Student: This site mixes greasy helix side chains with acidic and amide groups. How can a nanobody cover the former without stranding the latter?

The target is the archaeal protein translation factor SUI1 homolog: MSVEILDSILKGVFKEQQVIKIRVEKRKGHRDVTIITGFDTKDPELRKIVSELKSKLACGGTIKDDHVELQGDHRHKVKEFLIAKGFSESNILVE

The starting nanobody, numbered sequentially rather than by an antibody scheme: EVQLVESGGGLVQPGGSLRLSCAASGVTFVTNIMGWFRQAPGKGREFVATHESIAFNGRTNYADSVKGRFTISRDNAGNSVYLQMNSLRAEDTAVYYCLFLLIPPDRPGEPDIYWGQGTQVTVSS

Here is the predicted structure of the unmutated complex.
């Protein structure tokens, strides 16, 4: 039965769940930038997620080598967005 | 209401290649795992490969029997999964089933499991 193999796959997922961290960085000119870490920035699925975020928040943003930047302080709105996408709240840290 | 449509099966000679596709519709959460199982005549359903969504770092897993020959990948939107099958052997002959595991955020230990209808792969001289 394939149930045992599926159970093994799910165990791996729970042991290695991704933690997404969201913080704000203050830049020159009193500008806030929301910084999101924890995603693999080389994963092409990230571009779709960031595009939806920018649209929902009506803000600019970009994917950097090891993090995502969004213009403004959107820490809590990003957390709400990720929860709506299925991320567990326990794996989202607002710093 | 996730629905899966597999394609890409067929008849191929040993050493040949095929690419399977599976498109998922009705997907609401990015917290999912897609993959492939296969079933040869008179045998049980056997794990082939999985690809986790970006929510789980896009990790891949393969059965030992296909490592180095098969590659699983996802499209940019994450709703389709592909299986590139190279160096095919007669023992790869099977019906290949797309798997979709939806991991709800409020019930992460209780995934919703969806199977495709299957696509036939036949490796014969």
């Amino acid at each position: 039965m394939s149930v045992e193999i599926l159970d093994s796959i799910l165990k791996g997922v729970f042991k290695e769940q991704q933690v997404i961290k969201i913080r704000v960085e203050k830049r020159k000119g009193h500008r806030d930038v929301t910084i999101i870490t924890g995603f693999d920035t080389k994963d092409p699925e990230l571009r779709k997620i960031v595009s939806e975020l920018k649209s929902k928040l009506a803000c600019g943003g970009t994917i950097k080598d090891d993090h995502v930047e969004l213009q403004g302080d959107h820490r809590h709105k990003v957390k709400e967005f990720l929860i709506a996408k299925g991320f567990s709240e326990s794996n989202i840290l607002v710093e | 209401e996730v629905q899966l449509v597999e394609s890409g099966g067929g008849l191929v000679q040993p050493g040949g290649s095929l690419r399977l596709s599976c498109a998922a519709s009705g997907v609401t959460f990015v917290t999912n795992i897609m993959g492939w199982f296969r079933q040869a005549p008179g045998k049980g359903r056997e794990f082939v490969a999985t690809h986790e969504s970006i929510a789980f770092n896009g990790r891949t897993n393969y059965a030992d029997s296909v490592k180095g020959r098969f590659t699983i990948s996802r499209d940019n939107a994450g709703n389709s999964v592909y299986l590139q099958m190279n160096s095919l052997r007669a023992e790869d002959t099977a019906v290949y089933y797309c798997l979709f595991l939806l991991i709800p955020p409020d019930r992460p230990g209780e995934p919703d499991i969806y199977w495709g209808q299957g696509t036939q792969v036949t490796v014969s001289s």

Tutor: It needs both nonpolar packing and polar partners. All structures and binding effects here are predictions, not measurements.

Student: Suppose Ala55Val and Phe56Glu enter the binder's CDR2. What happens to binding?

Tutor: It probably weakens greatly. Ala55 rests against target Phe87, and Phe56 against target Val13 and Gln17. This candidate has no reliable pose; crowding or charge beside a nonpolar surface could be responsible.

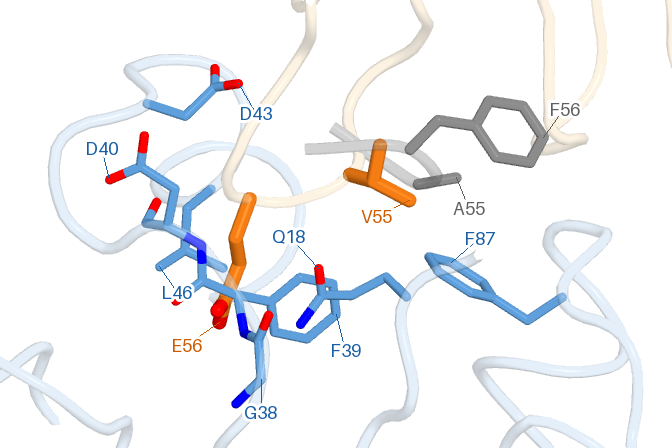
Ala55Val and Phe56Glu overlaid on the earlier pose near target Gln18, Phe39 and Phe87, with old side chains gray, new ones orange and target residues blue. Dashes in these pictures mark polar contacts in a single prediction; the text follows the consensus of the predictions, so the two can differ.

Student: Which way do Ser53Asn and Pro108Met shift affinity?

Tutor: Likely far downward. Ser53 in CDR2 grazes target Glu45, while Pro108 in CDR3 meets target Phe14. Without a dependable new pose, neither mutation can be singled out.

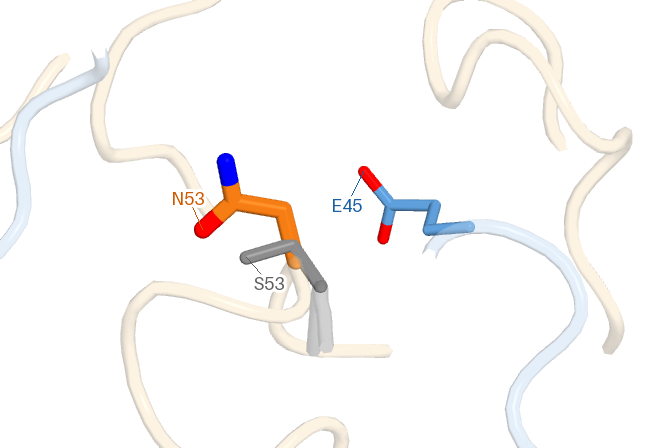
Ser53Asn beside target Glu45.

Student: Are Thr31Lys and Pro108Ser tolerated?

Tutor: No, much predicted affinity is lost, and placement becomes uncertain. Thr31 in CDR1 lies against target Gly86, where lysine may not fit; serine may also cover target Phe14 less well than proline.

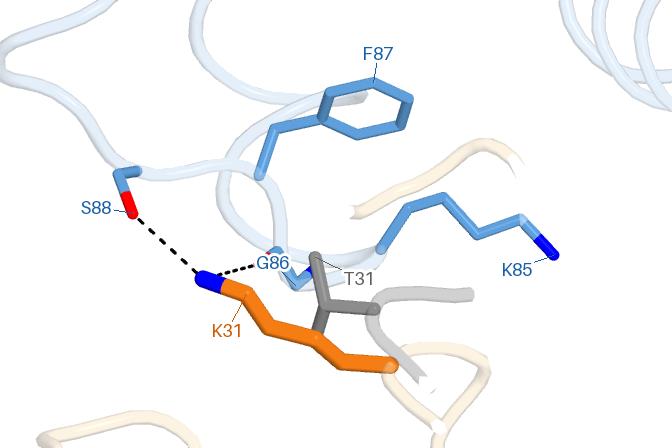
Thr31Lys near target Lys85, Gly86, Phe87 and Ser88.

Student: Do Thr50Ile and Gly58Ser improve binding, or are they a liability?

Tutor: Neither; this CDR2 pair is predicted to be neutral. Ile50 packs against target Ile9 and Ser58 hydrogen-bonds to target Asp43, both previously faint contacts. These additions bring no evident benefit, so the start remains the running best.

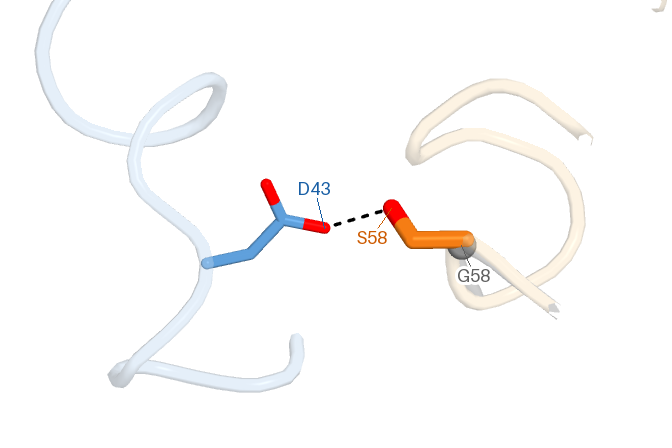
Gly58Ser beside target Asp43.

Student: If I drop Phe56Gln, do I miss a better binder?

Tutor: No, predicted binding declines sharply, with no convincing pose. This lone mutation suggests that a flexible amide cannot replace the ring lying across target Val13 and Gln17.

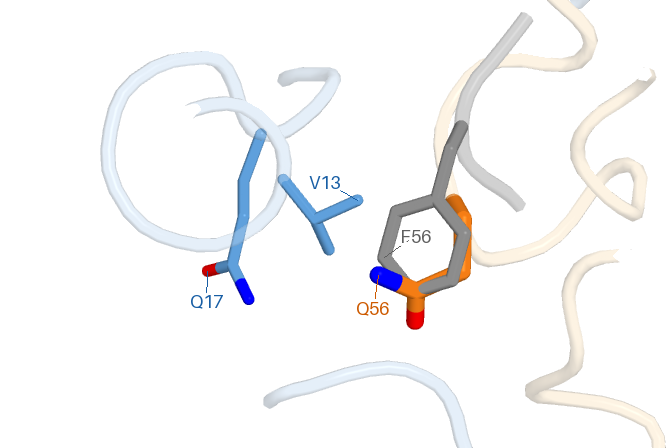
Phe56Gln beside target Val13 and Gln17.

Student: Is the candidate with Ile54Phe and Arg59Ser a stronger binder?

Tutor: No, probably far weaker, with its pose unresolved. In CDR2, Ile54 nestles among target Phe39, Asp43, Glu45, Leu46 and Ile49, and Arg59 forms a salt bridge with target Glu16. Phenylalanine may overfill that pocket, and serine cannot supply the charge.

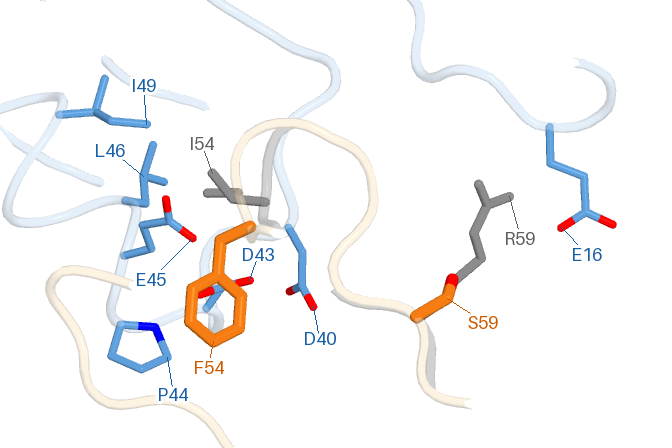
Ile54Phe and Arg59Ser overlaid on the earlier pose near target Glu16, Glu45 and Leu46.

Student: Suppose Glu52Ser is introduced. What happens?

Tutor: Binding likely improves, making this the running best. Glu52 in CDR2 presses against target Val13, whereas serine makes no lasting contact. Removing charge from that greasy surface plausibly helps. Binder Asn57 also gains a hydrogen bond to target Glu16's backbone, and binder Ile103 reaches target Phe14.

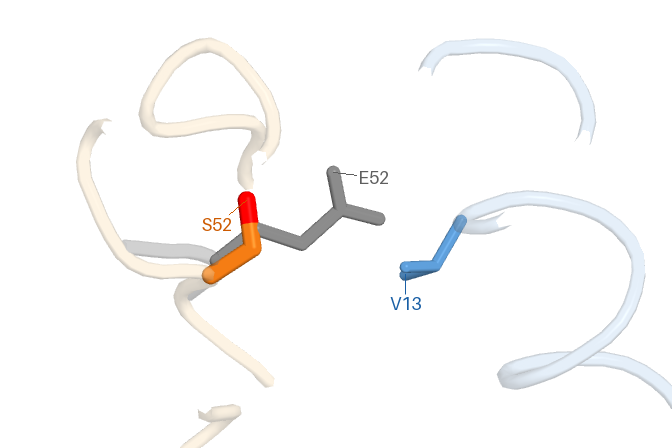
Glu52Ser beside target Val13.

Student: In which direction do Ile54Gln and Arg59Lys move affinity?

Tutor: Steeply downward, by prediction, and no trustworthy pose emerges. Glutamine may be too polar beside target Phe39 and Leu46, while lysine keeps the charge but may pair differently with target Glu16.

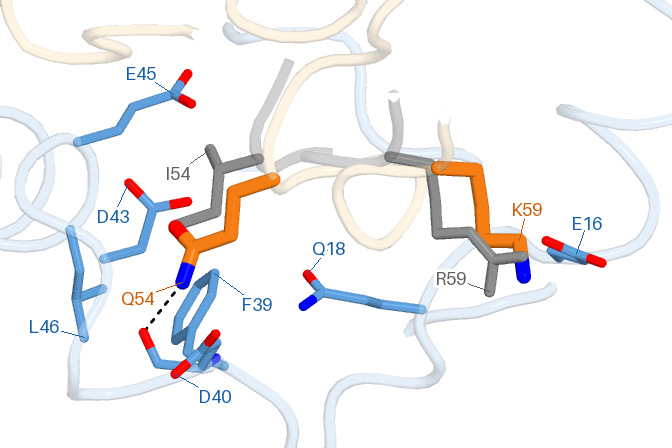
Ile54Gln and Arg59Lys near target Glu16, Phe39 and Leu46.

Student: Are Pro104Asn and Ile113Glu tolerated in CDR3?

Tutor: Yes, and predicted affinity even improves, so both carry forward. Position 104 has no stable target contact before or after. Ile113 brushes target Leu6, and Glu113 brushes target Met1 and Leu6. Binder Leu99 and Pro108 lose their packing with target Leu6 and Phe14, respectively, so the contacts don't explain the gain.

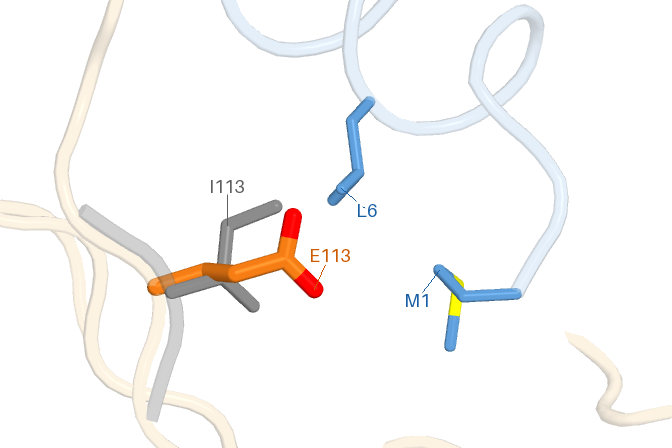
Ile113Glu near target Met1 and Leu6.

Student: Are Ala55Gln and Phe56Ile an improvement or a liability?

Tutor: A large predicted liability. Gln55 keeps target Phe87 and hydrogen-bonds to target Lys85's backbone, while Ile56 trades target Gln17 for Phe14. But binder Val30 loses its backbone bond to that lysine, and binder Phe29 and Thr31 leave target Gly86. The new contacts seem to come at CDR1's expense.

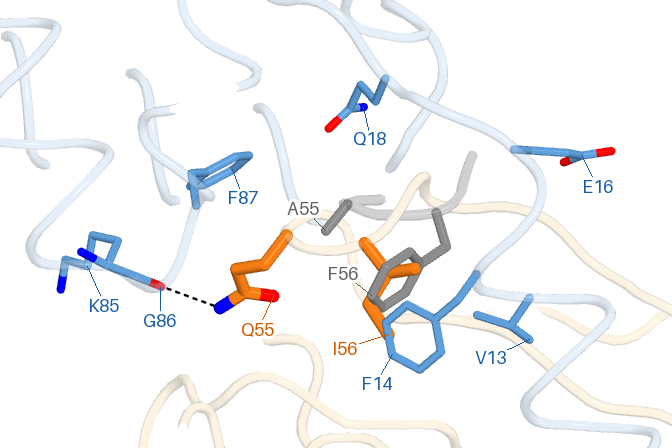
Ala55Gln and Phe56Ile near target Val13, Phe14, Lys85 and Phe87.

Student: Would dropping Phe29Leu with Asn57Gly mean missing a better binder?

Tutor: No, expected binding is about the same, so the running best stands. In CDR1, Leu29 keeps target Lys85 but loses Gly86. In CDR2, Gly57 gives up hydrogen bonds to target Glu16 and Gln18, suggesting that these are dispensable or their loss is offset.

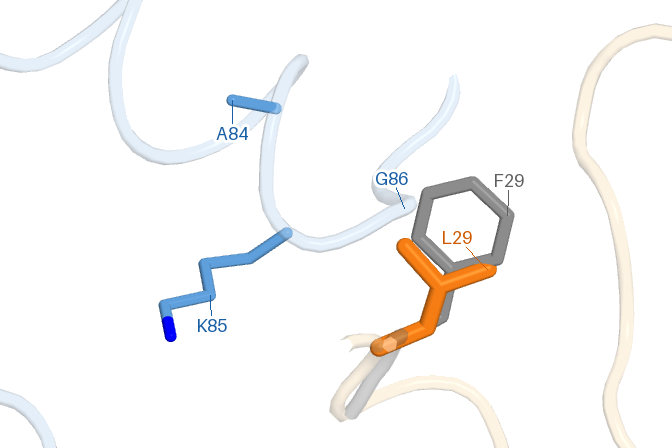
Phe29Leu near target Ala84, Lys85 and Gly86.

Student: Does Gly58Ser alone make a stronger binder?

Tutor: No, it likely binds about as well and isn't kept. Serine again turns a faint contact with target Asp43 into a hydrogen bond, which may merely replace bonds to water.

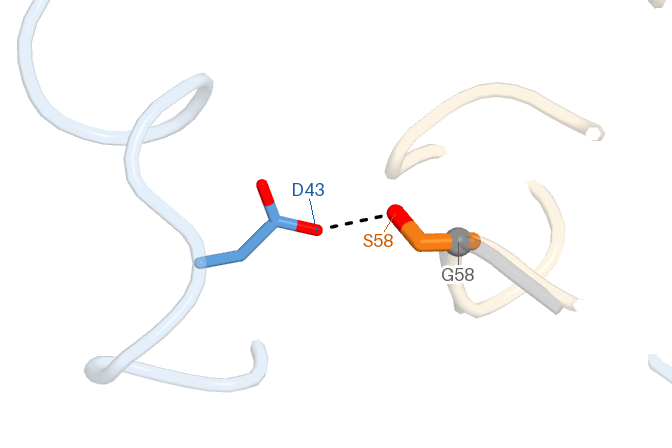
Gly58Ser beside target Asp43.

Student: Suppose Phe29Leu and Ile33Val go into CDR1. What follows?

Tutor: Binding likely improves, and both join the running best. Leu29 again keeps only target Lys85. Ile33 lies against target Val13, whereas Val33 just skims it and Ile9; binder Pro108 regains target Phe14. Smaller side chains may let the loops settle, though neither mutation is isolated.

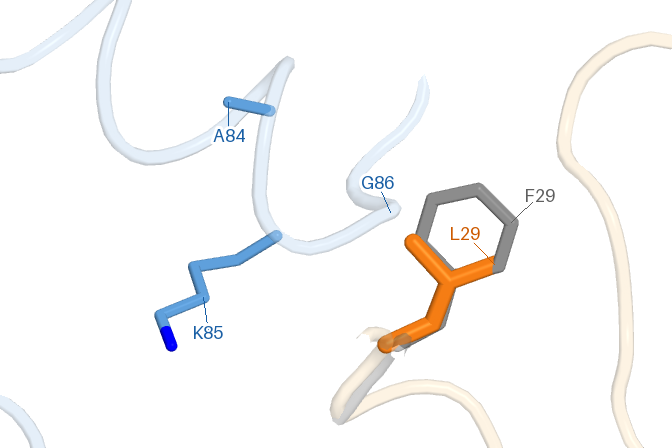
Phe29Leu near target Ala84, Lys85 and Gly86.

Student: Which way do Asn57Gly and Asp106Asn shift affinity?

Tutor: Likely upward, and both are kept. Gly57 loses the side-chain hydrogen bond to target Gln18, but binder Ala55 gains a backbone-to-backbone bond there, perhaps through glycine's flexibility. Position 106 in CDR3 has no persistent contact either way. Since Asn57Gly also appears in a neutral pair, it can't take sole credit.

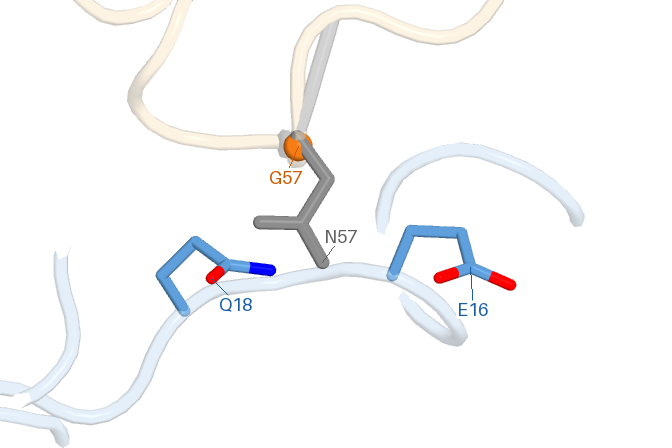
Asn57Gly near target Glu16 and Gln18.

Student: Are Ala55His and Gly109Met tolerated?

Tutor: No, predicted affinity falls heavily. Met109 in CDR3 covers target Leu10 and Phe14, where glycine only grazes Leu10. His55 bonds to target Lys85's backbone instead of Gln18's, while binder Val30 loses its hold on target Lys85 and Phe87. As with glutamine, bulk at 55 may displace CDR1.

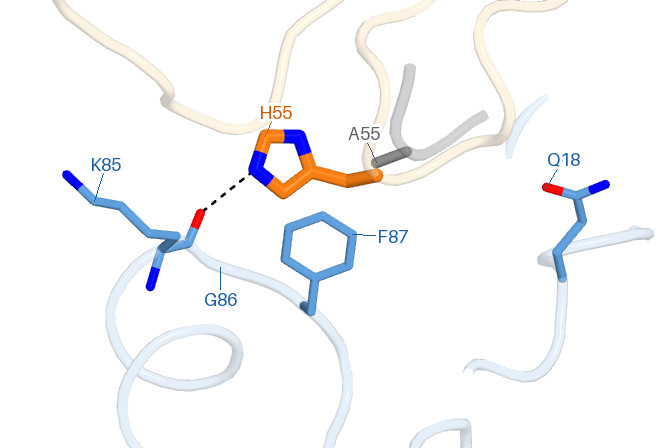
Ala55His near target Gln18, Lys85, Gly86 and Phe87.

Student: Do Ser52His and Phe56Leu help or hurt?

Tutor: They're predicted to hurt badly, leaving no credible pose. Histidine may crowd target Val13, which serine hardly reaches, and leucine may not reproduce the ring's fit against target Val13 and Gln17.

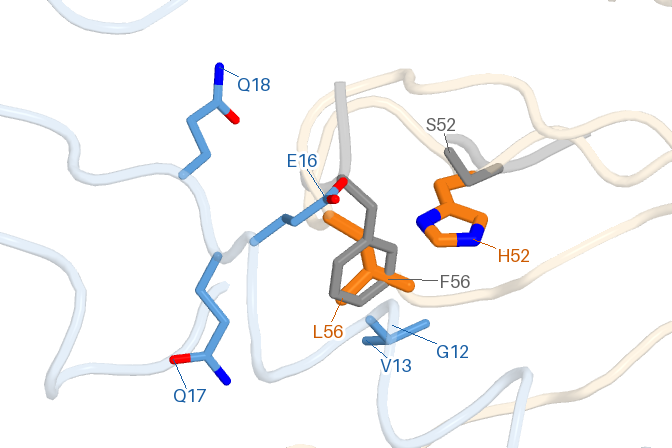
Ser52His and Phe56Leu near target Val13, Glu16 and Gln17.

Student: Would I miss a better binder by dropping Ile54Asp with Glu113Leu?

Tutor: No, expected binding is far weaker, and the pose is uncertain. Aspartate would put negative charge in isoleucine's greasy pocket, beside target Asp43 and Glu45. That seems costly, although replacing Glu113, which now lies against target Met1, may contribute.

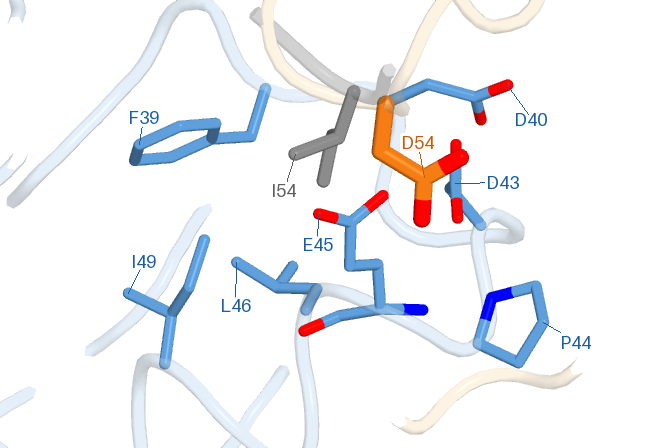
Ile54Asp overlaid on the earlier pose near target Phe39, Asp43, Glu45 and Leu46.

Student: Which design is best overall?

Tutor: The one carrying Phe29Leu, Ile33Val, Glu52Ser, Asn57Gly, Pro104Asn, Asp106Asn and Ile113Glu. It is predicted to bind far better than the start, with a confidently modelled interface.

Its sequence: EVQLVESGGGLVQPGGSLRLSCAASGVTLVTNVMGWFRQAPGKGREFVATHSSIAFGGRTNYADSVKGRFTISRDNAGNSVYLQMNSLRAEDTAVYYCLFLLINPNRPGEPDEYWGQGTQVTVSS

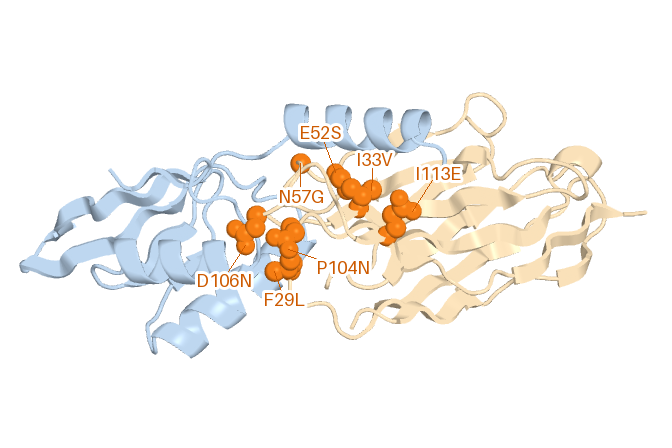
The final complex, with the target pale blue, the binder pale orange and mutated side chains as orange spheres.

Student: What does this target want from a binder?

Tutor: The predictions favor a nonpolar CDR2 core: branched Ile54 against target Phe39 and Leu46, small Ala55 against target Phe87, and aromatic Phe56 across target Val13 and Gln17. Of these, only Phe56 is tested alone. Around them, the favored design keeps binder Arg59 paired with target Glu16, binder Val30 bonded to target Lys85's backbone, and nonpolar CDR3 residues over target Leu6, Ile9, Leu10 and Phe14.

They also favor small, uncharged serine at binder position 52 and, less certainly, smaller residues at 29, 33 and 57. They argue against bulk at 55, polar or larger groups at 54, losing the ring at 56, and adding contacts that cost CDR1 its backbone hydrogen bond.